# Minibinder replacements against a cyanobacterial MoaD/ThiS family protein

The surface covered by the binder combines a short proline-containing stretch near the target's N-terminus, a patch of arginines and nonpolar residues, and the C-terminal tail. The target is a MoaD/ThiS family protein from Cyanophyceae, and the binder is an 86-residue helical miniprotein. All structures and binding outcomes described here come from computation, not from measurement.

Target sequence: MAVKVLVPTPLQQFTKNKATVECSASNVGDLIESLEASFPGIKARLCDEEGAPRRFLNFYVNSEDIRFLDGTKTPLKDGDEVSIVPAVAGG

Starting binder sequence: SLADFLLAIQFRLGEFMEKNGLFSDESFNLLKQIFTLAAQSARIAIILGKRVGEIIKKGEVSKKEFIKFAKDLLKEFEAQYKKEHQ

Here is the predicted structure of the unmutated complex.
């Protein structure tokens, strides 16, 4: 039972060069923790020192920006796709 | 690809901006225009990579210095884009 995570090219160095990885998580915050457990070091690239997602990264759940959902508390279910997209330029 | 190149630049720049406290509505708006132009010209994208590399190499810049950098860069890219599409 898994959530599919689409990893942007500049972060794939942390996911053993995989563009897609699967994780078990009940929400986006748990997904970030699950990613860190599988790929140590990735959370430091996804989150600031306070544990919040970095401002220049957009997280989408099934193509919807979590900023318009419940943020890191956005629920996830099996078969959901989460994509992480650098968005300094207004993505 | 050009898109992958620009995503890598966006990530590097985002890390630099966060470290230096450079995020603002103004900086995001300027960068949106800059990356829109860079997505339309490989030449502009290459120059963008060089300029981003140069400012990152400085290590620390003020918000005022960064906004000037972005405004100057946007002017340069607008001129380059018009030159390519005359």
């Amino acid at each position: 039972m898994a959530v599919k995570v689409l990893v942007p090219t500049p972060l794939q160095q942390f996911t053993k060069n995989k563009a897609t990885v699967e994780c078990s998580a009940s929400n986006v915050g748990d997904l970030i923790e699950s990613l860190e457990a599988s790929f140590p070091g990735i959370k430091a690239r996804l989150c600031d020192e306070e544990g919040a997602p970095r401002r220049f990264l957009n997280f989408y759940v099934n193509s919807e920006d979590i900023r318009f959902l419940d943020g890191t508390k956005t629920p996830l279910k099996d078969g959901d796709e989460v994509s992480i997209v650098p968005a300094v330029a207004g993505g | 690809s050009l898109a992958d190149f620009l995503l890598a630049i966006q990530f590097r720049l985002g890390e630099f901006m966060e470290k230096n406290g450079l995020f603002s509505d103004e900086s995001f708006n300027l960068l949106k225009q800059i990356f829109t132009l860079a997505a339309q010209s490989a030449r502009i994208a290459i120059i963008l990579g060089k300029r981003v590399g140069e400012i990152i190499k400085k290590g620390e810049v003020s918000k005022k210095e960064f906004i000037k950098f972005a405004k100057d860069l946007l002017k340069e890219f607008e001129a380059q884009y018009k030159k390519e599409h005359q």

Each mutant is built on and compared with the reference, meaning the best design up to that point. The starting design is the first reference, and it has no reliably predicted position on the target.

## F77L

F77L, in the binder's fourth helix, is predicted to be tolerated, with no real change. The binder's placement is uncertain with either Phe77 or the smaller leucine, so there are no contacts to compare. The starting design remains the reference.

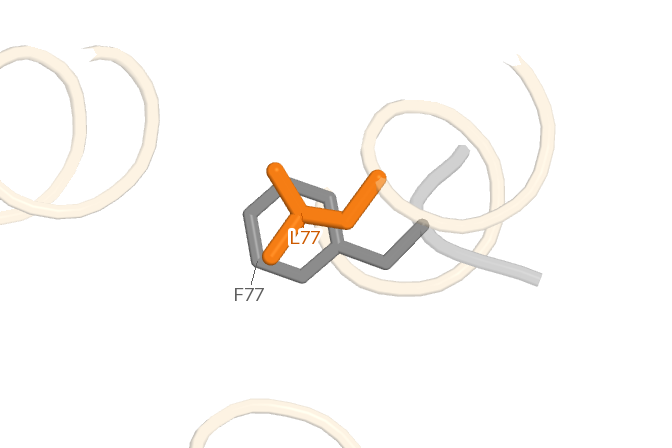
F77L is shown with the old side chain in gray and the new one in orange; target residues, blue in these close-ups, are too distant to appear here. Dashes in these pictures mark polar contacts in a single prediction; the text goes by what most predictions agree on, which may be fewer bonds.

## L7S

With L7S in the first helix, the modelled interface improves. The design with Leu7 cannot be placed with confidence, whereas Ser7 just grazes the target's Pro8, Pro10 and Pro86. Such light contact suggests that the benefit comes from removing bulk, which may let the helix approach the rigid proline rings. This mutant becomes the reference.

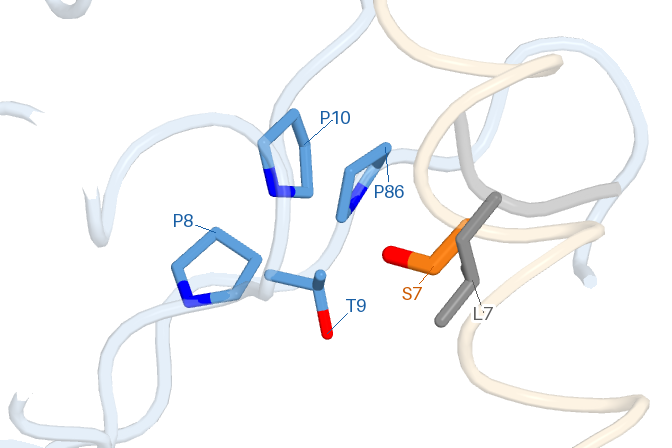
L7S is shown with target residues Pro8, Thr9, Pro10 and Pro86.

## A8T

A8T, at the next position along the helix, is predicted to be advantageous. Binder Ala8 only brushes the target's Pro10, while threonine rests against it, and binder Asp4 gains contact with target Thr9. The slightly larger, branched side chain plausibly fills space beside the proline ring. A8T is carried forward.

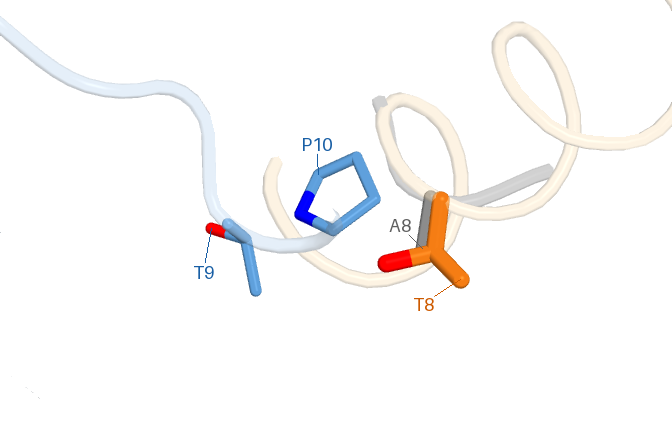
A8T is shown with target residues Thr9 and Pro10.

## F28R

F28R, in the second helix, improves the modelled interface by a large margin. Binder Phe28 lies against the target's Arg55 and Val88. Arginine instead contacts target Ala89 and sits near Arg55, a pairing of positive charges that would not normally help.

Elsewhere, binder Leu13 and Phe23 gain contact with target Val88, while binder Gln10 loses its packing against Val88 and binder Phe35 loses Ala89. Removing the ring may let the target's tail settle differently among the binder's nonpolar side chains. The mutant becomes the reference.

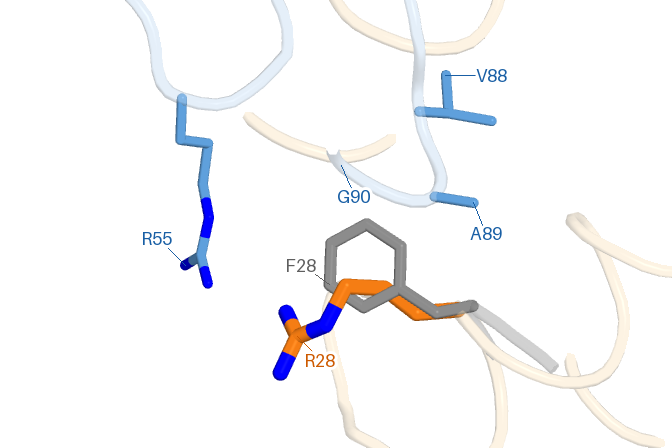
F28R is shown with target residues Arg55, Val88, Ala89 and Gly90.

## D4N

The modelled interface is essentially unchanged by D4N, near the start of the first helix. Both Asp4 and asparagine lie against the target's Thr9 and form a hydrogen bond with it, so the negative charge appears dispensable. The reference keeps Asp4.

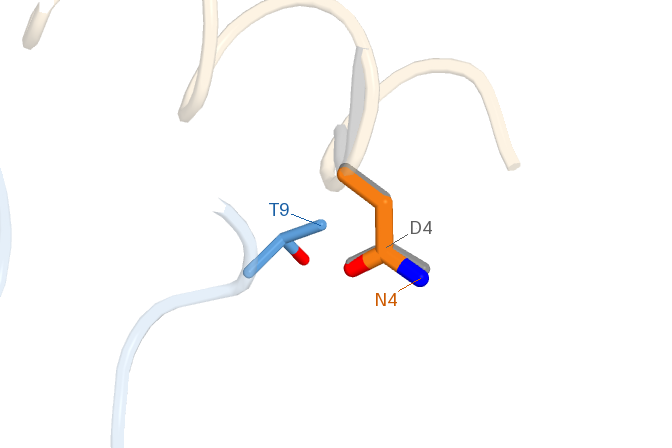
D4N is shown with target residue Thr9.

## E15M+K32R

Together, E15M in the first helix and K32R in the second are predicted to be advantageous. Binder Glu15 forms a salt bridge with the target's Arg45 and touches Phe56. Methionine gives up the bridge and lies against target Arg54 and Phe56. At binder position 32, lysine and arginine both contact target Ala89. Binder Glu18 also comes close to the similarly charged Asp48 of the target.

Methionine's flexible, nonpolar chain could suit an aromatic ring and the hydrocarbon part of an arginine, but neither replacement is tested alone, so the gain belongs to the pair. Both enter the reference.

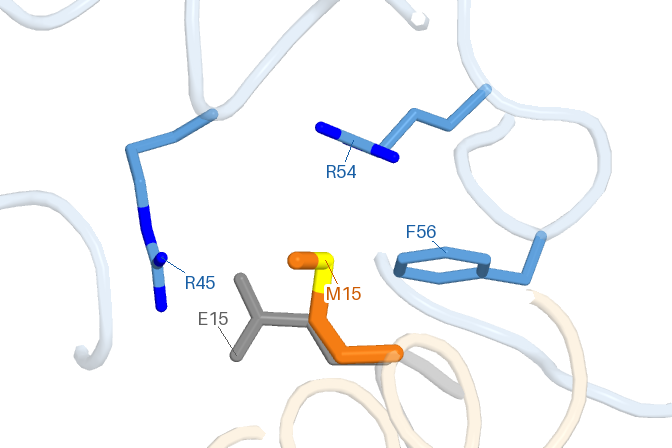
E15M is shown with target residues Arg45, Arg54 and Phe56.

## F23M

The modelled interface deteriorates with F23M, in the loop between the binder's first two helices. Phe23 spans the target's Arg55, Phe56 and Val88, while methionine reaches only Phe56. Binder Leu13 also loses Val88.

In exchange, binder Glu18 moves away from target Asp48 and against Arg54, and binder Arg28 hydrogen-bonds to the Val88 backbone. These gains apparently do not offset the looser packing around the tail. Phe23 is retained.

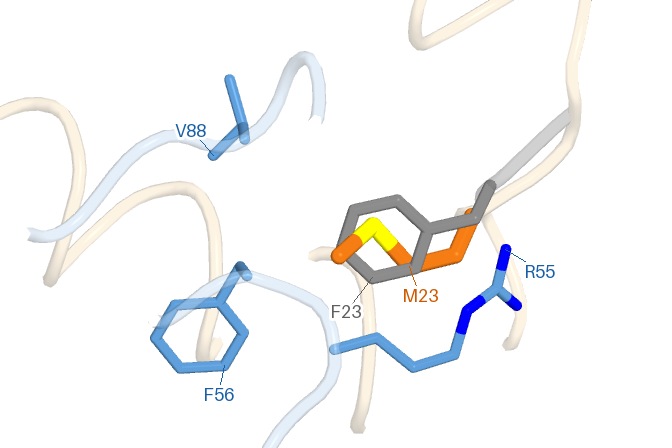
F23M is shown with target residues Arg55, Phe56 and Val88.

## L31V

L31V, in the second helix, is predicted to be damaging. Valine still touches the target's Val88, as Leu31 does, but binder Leu13 and Phe23 lose that residue and binder Gln10 loses target Ala87. The longer leucine probably helps position the tail for its neighbours, and it stays in the reference.

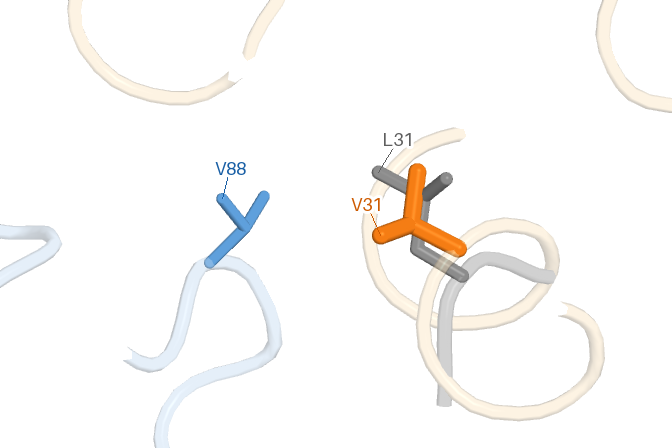
L31V is shown with target residue Val88.

## Q10F

Q10F, in the first helix, makes the modelled interface deteriorate sharply. Binder Gln10 rests against the target's Pro86 and Ala87 and hydrogen-bonds to the backbone of Val88. Phenylalanine touches all three, plus target Phe56, but cannot form that bond.

Binder Leu13 and Met17 both lose Val88, although binder Glu18 gains a hydrogen bond to the target's Arg55 backbone. Extra nonpolar contact seems a poor substitute for a polar group that secures the tail. The reference is unchanged.

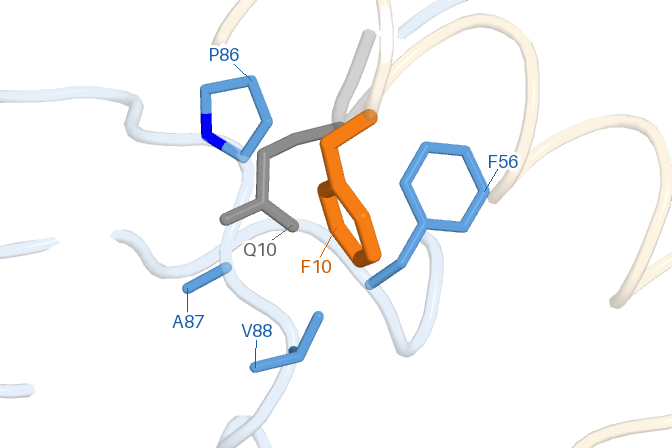
Q10F is shown with target residues Phe56, Pro86, Ala87 and Val88.

## S7V+F23E

The combination of S7V and F23E is predicted to be severely damaging. Valine presses against the target's Pro10 and Pro86, which Ser7 only skims. Glutamate trades the contacts of Phe23 with target Arg55, Phe56 and Val88 for a salt bridge with Arg55. Binder Gln10 shifts its packing from target Ala87 to Val88, and binder Glu18 gains contacts with target Arg54 and the Arg55 backbone.

Crowding at the prolines, a charge beside nonpolar residues, or both could be responsible, and the pair does not separate them. Neither replacement is kept.

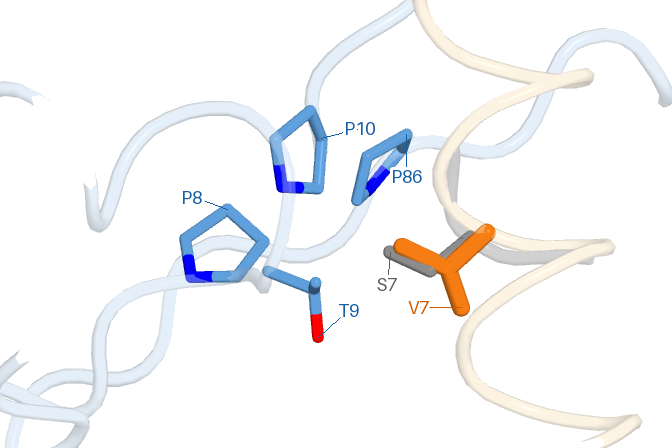
S7V is shown with target residues Pro8, Thr9, Pro10 and Pro86.

## F35Y

With F35Y in the second helix, the modelled interface deteriorates. Both rings contact the target's Val88, but in the mutant binder Gln10 loses target Ala87. The added hydroxyl may nudge the tail, though so small a change in contacts offers little explanation. Phe35 stays.

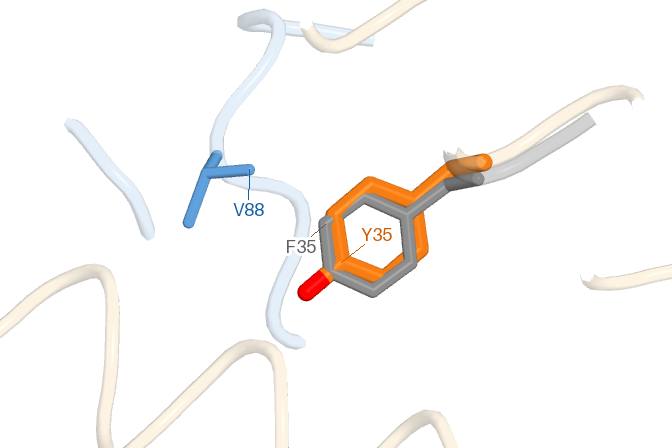
F35Y is shown with target residue Val88.

## F23S

F23S is predicted to be tolerated, performing about as well as the reference. Serine makes no lasting contact with the target, giving up Arg55, Phe56 and Val88. Binder Glu18 loses target Phe56, and binder Arg28 is no longer near the like charge of target Arg55.

The ring is therefore not essential in the model. Unlike methionine, serine leaves binder Leu13 on target Val88, which may matter, but the contacts do not fully explain the difference. The reference keeps Phe23.

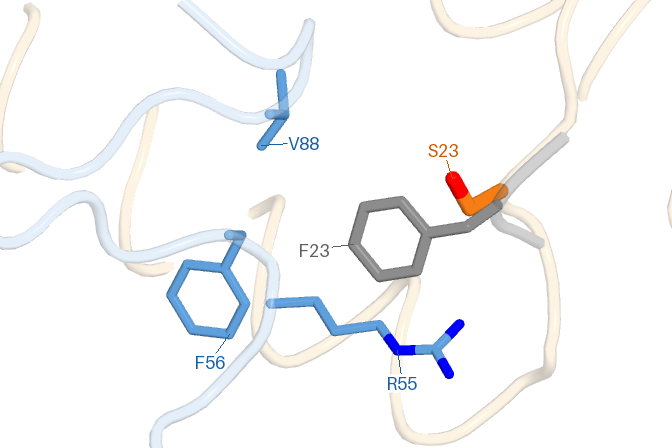
F23S is shown with target residues Arg55, Phe56 and Val88.

## Q10V

A large deterioration of the modelled interface follows Q10V. Valine contacts the target's Pro86, Ala87 and Val88, but glutamine's backbone hydrogen bond disappears, and binder Leu13 again loses Val88. Since small and large nonpolar side chains fare similarly here, the missing bond is a likelier cause than size. Gln10 is retained.

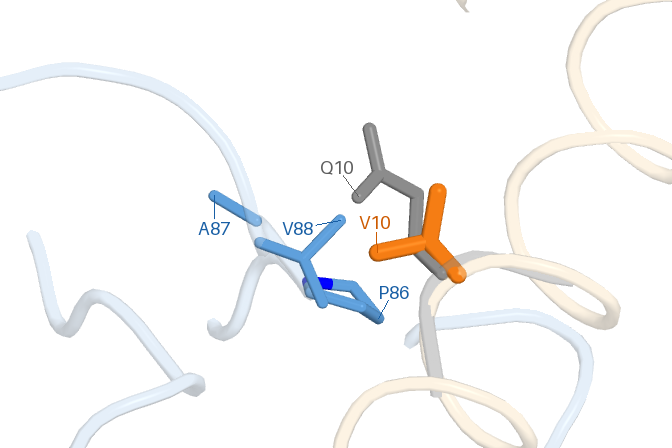
Q10V is shown with target residues Pro86, Ala87 and Val88.

## E18D

E18D, late in the first helix, is predicted to be tolerated, with no clear gain. Binder Glu18 forms a salt bridge with the target's Arg54, touches Phe56 and lies near Asp48. The shorter aspartate keeps the first two contacts, avoids Asp48 and adds a bridge to target Arg55. The contacts do not explain why this better charge pairing brings no benefit. Glu18 remains.

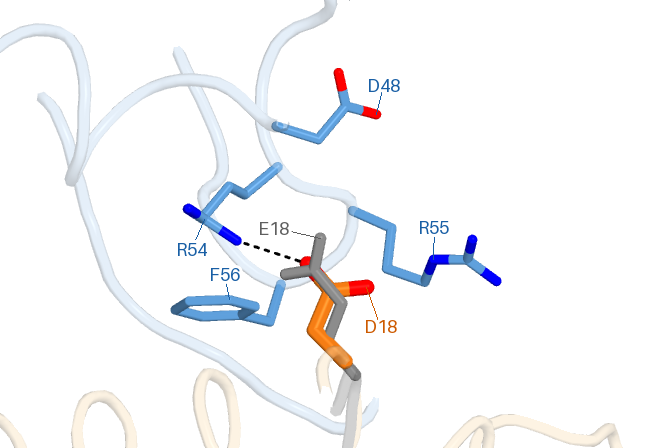
E18D is shown with target residues Asp48, Arg54, Arg55 and Phe56.

## R28Y

R28Y is predicted to be damaging. Whereas Arg28 touches the target's Ala89 and sits near Arg55, tyrosine hydrogen-bonds to Arg55 and lies along Val88, Ala89 and Gly90. Binder Gln10 gains packing against Val88, but binder Phe23 loses it, and binder Arg32 loses Ala89. This partly restores the arrangement seen with Phe28, suggesting that a ring here draws the tail away from other partners. Arg28 is kept.

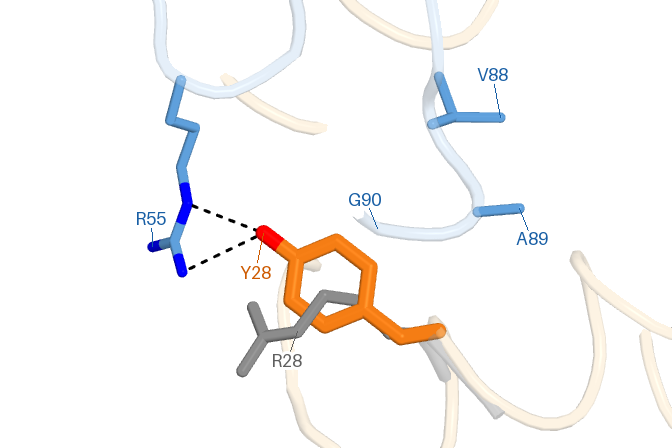
R28Y is shown with target residues Arg55, Val88, Ala89 and Gly90.

## D4E

The modelled interface holds steady with D4E. The longer glutamate still touches the target's Thr9 but lacks the hydrogen bond made by Asp4, so that bond seems to contribute little. The reference is unchanged.

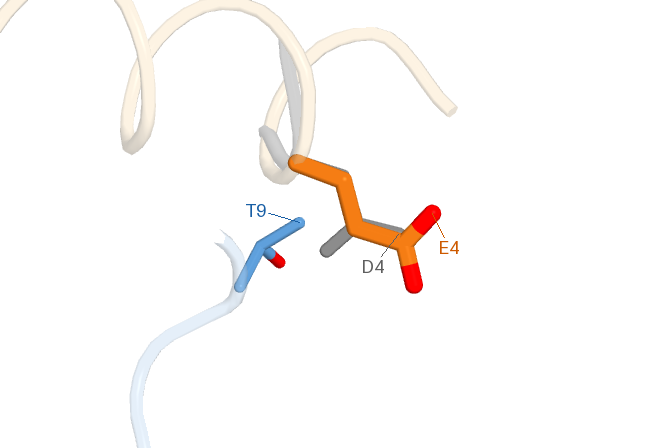
D4E is shown with target residue Thr9.

## The resulting design

The best design overall carries L7S+A8T+E15M+F28R+K32R. Its interface is confidently predicted and much improved over the start.

Final binder sequence: SLADFLSTIQFRLGMFMEKNGLFSDESRNLLRQIFTLAAQSARIAIILGKRVGEIIKKGEVSKKEFIKFAKDLLKEFEAQYKKEHQ

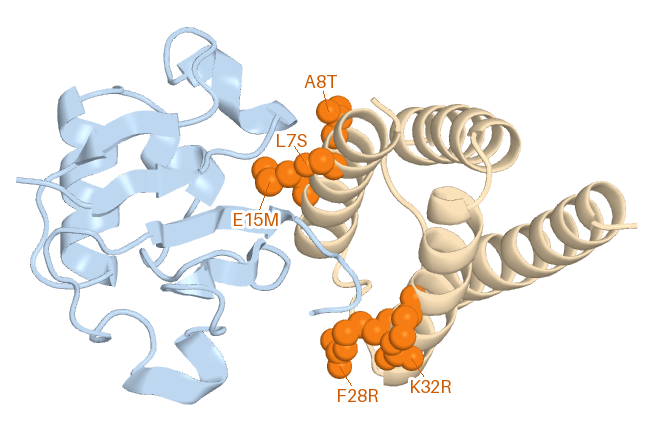
The whole final complex is shown with the target in pale blue, the binder in pale orange and side chains that differ from the start as orange spheres.

## What this target wants from a binder

The predictions favor holding the target's tail in two ways: a hydrogen bond from binder Gln10 to the Val88 backbone, and a nonpolar cradle for its side chain from binder Leu13, Met17, Leu31 and Phe35. Binder Phe23 adds to this cradle, although serine is tolerated there. Beside target Ala89, arginine is preferred to an aromatic ring at binder position 28.

Near the target's prolines, the models favor a small serine at binder position 7 and threonine over alanine at 8. Binder Phe11, never varied, contacts target Pro10, Leu11, Arg45, Phe56, Leu57 and Pro86. Binder Met15 and Arg32 are favored as a pair. Position 18 accepts either acid opposite target Arg54, and position 4 accepts aspartate, asparagine or glutamate.

The predictions argue against nonpolar residues at binder position 10, methionine at 23, valine at 31, tyrosine at 35 and the S7V+F23E combination. An added contact or salt bridge does not reliably help, so each replacement is best judged by how the whole tail sits afterwards.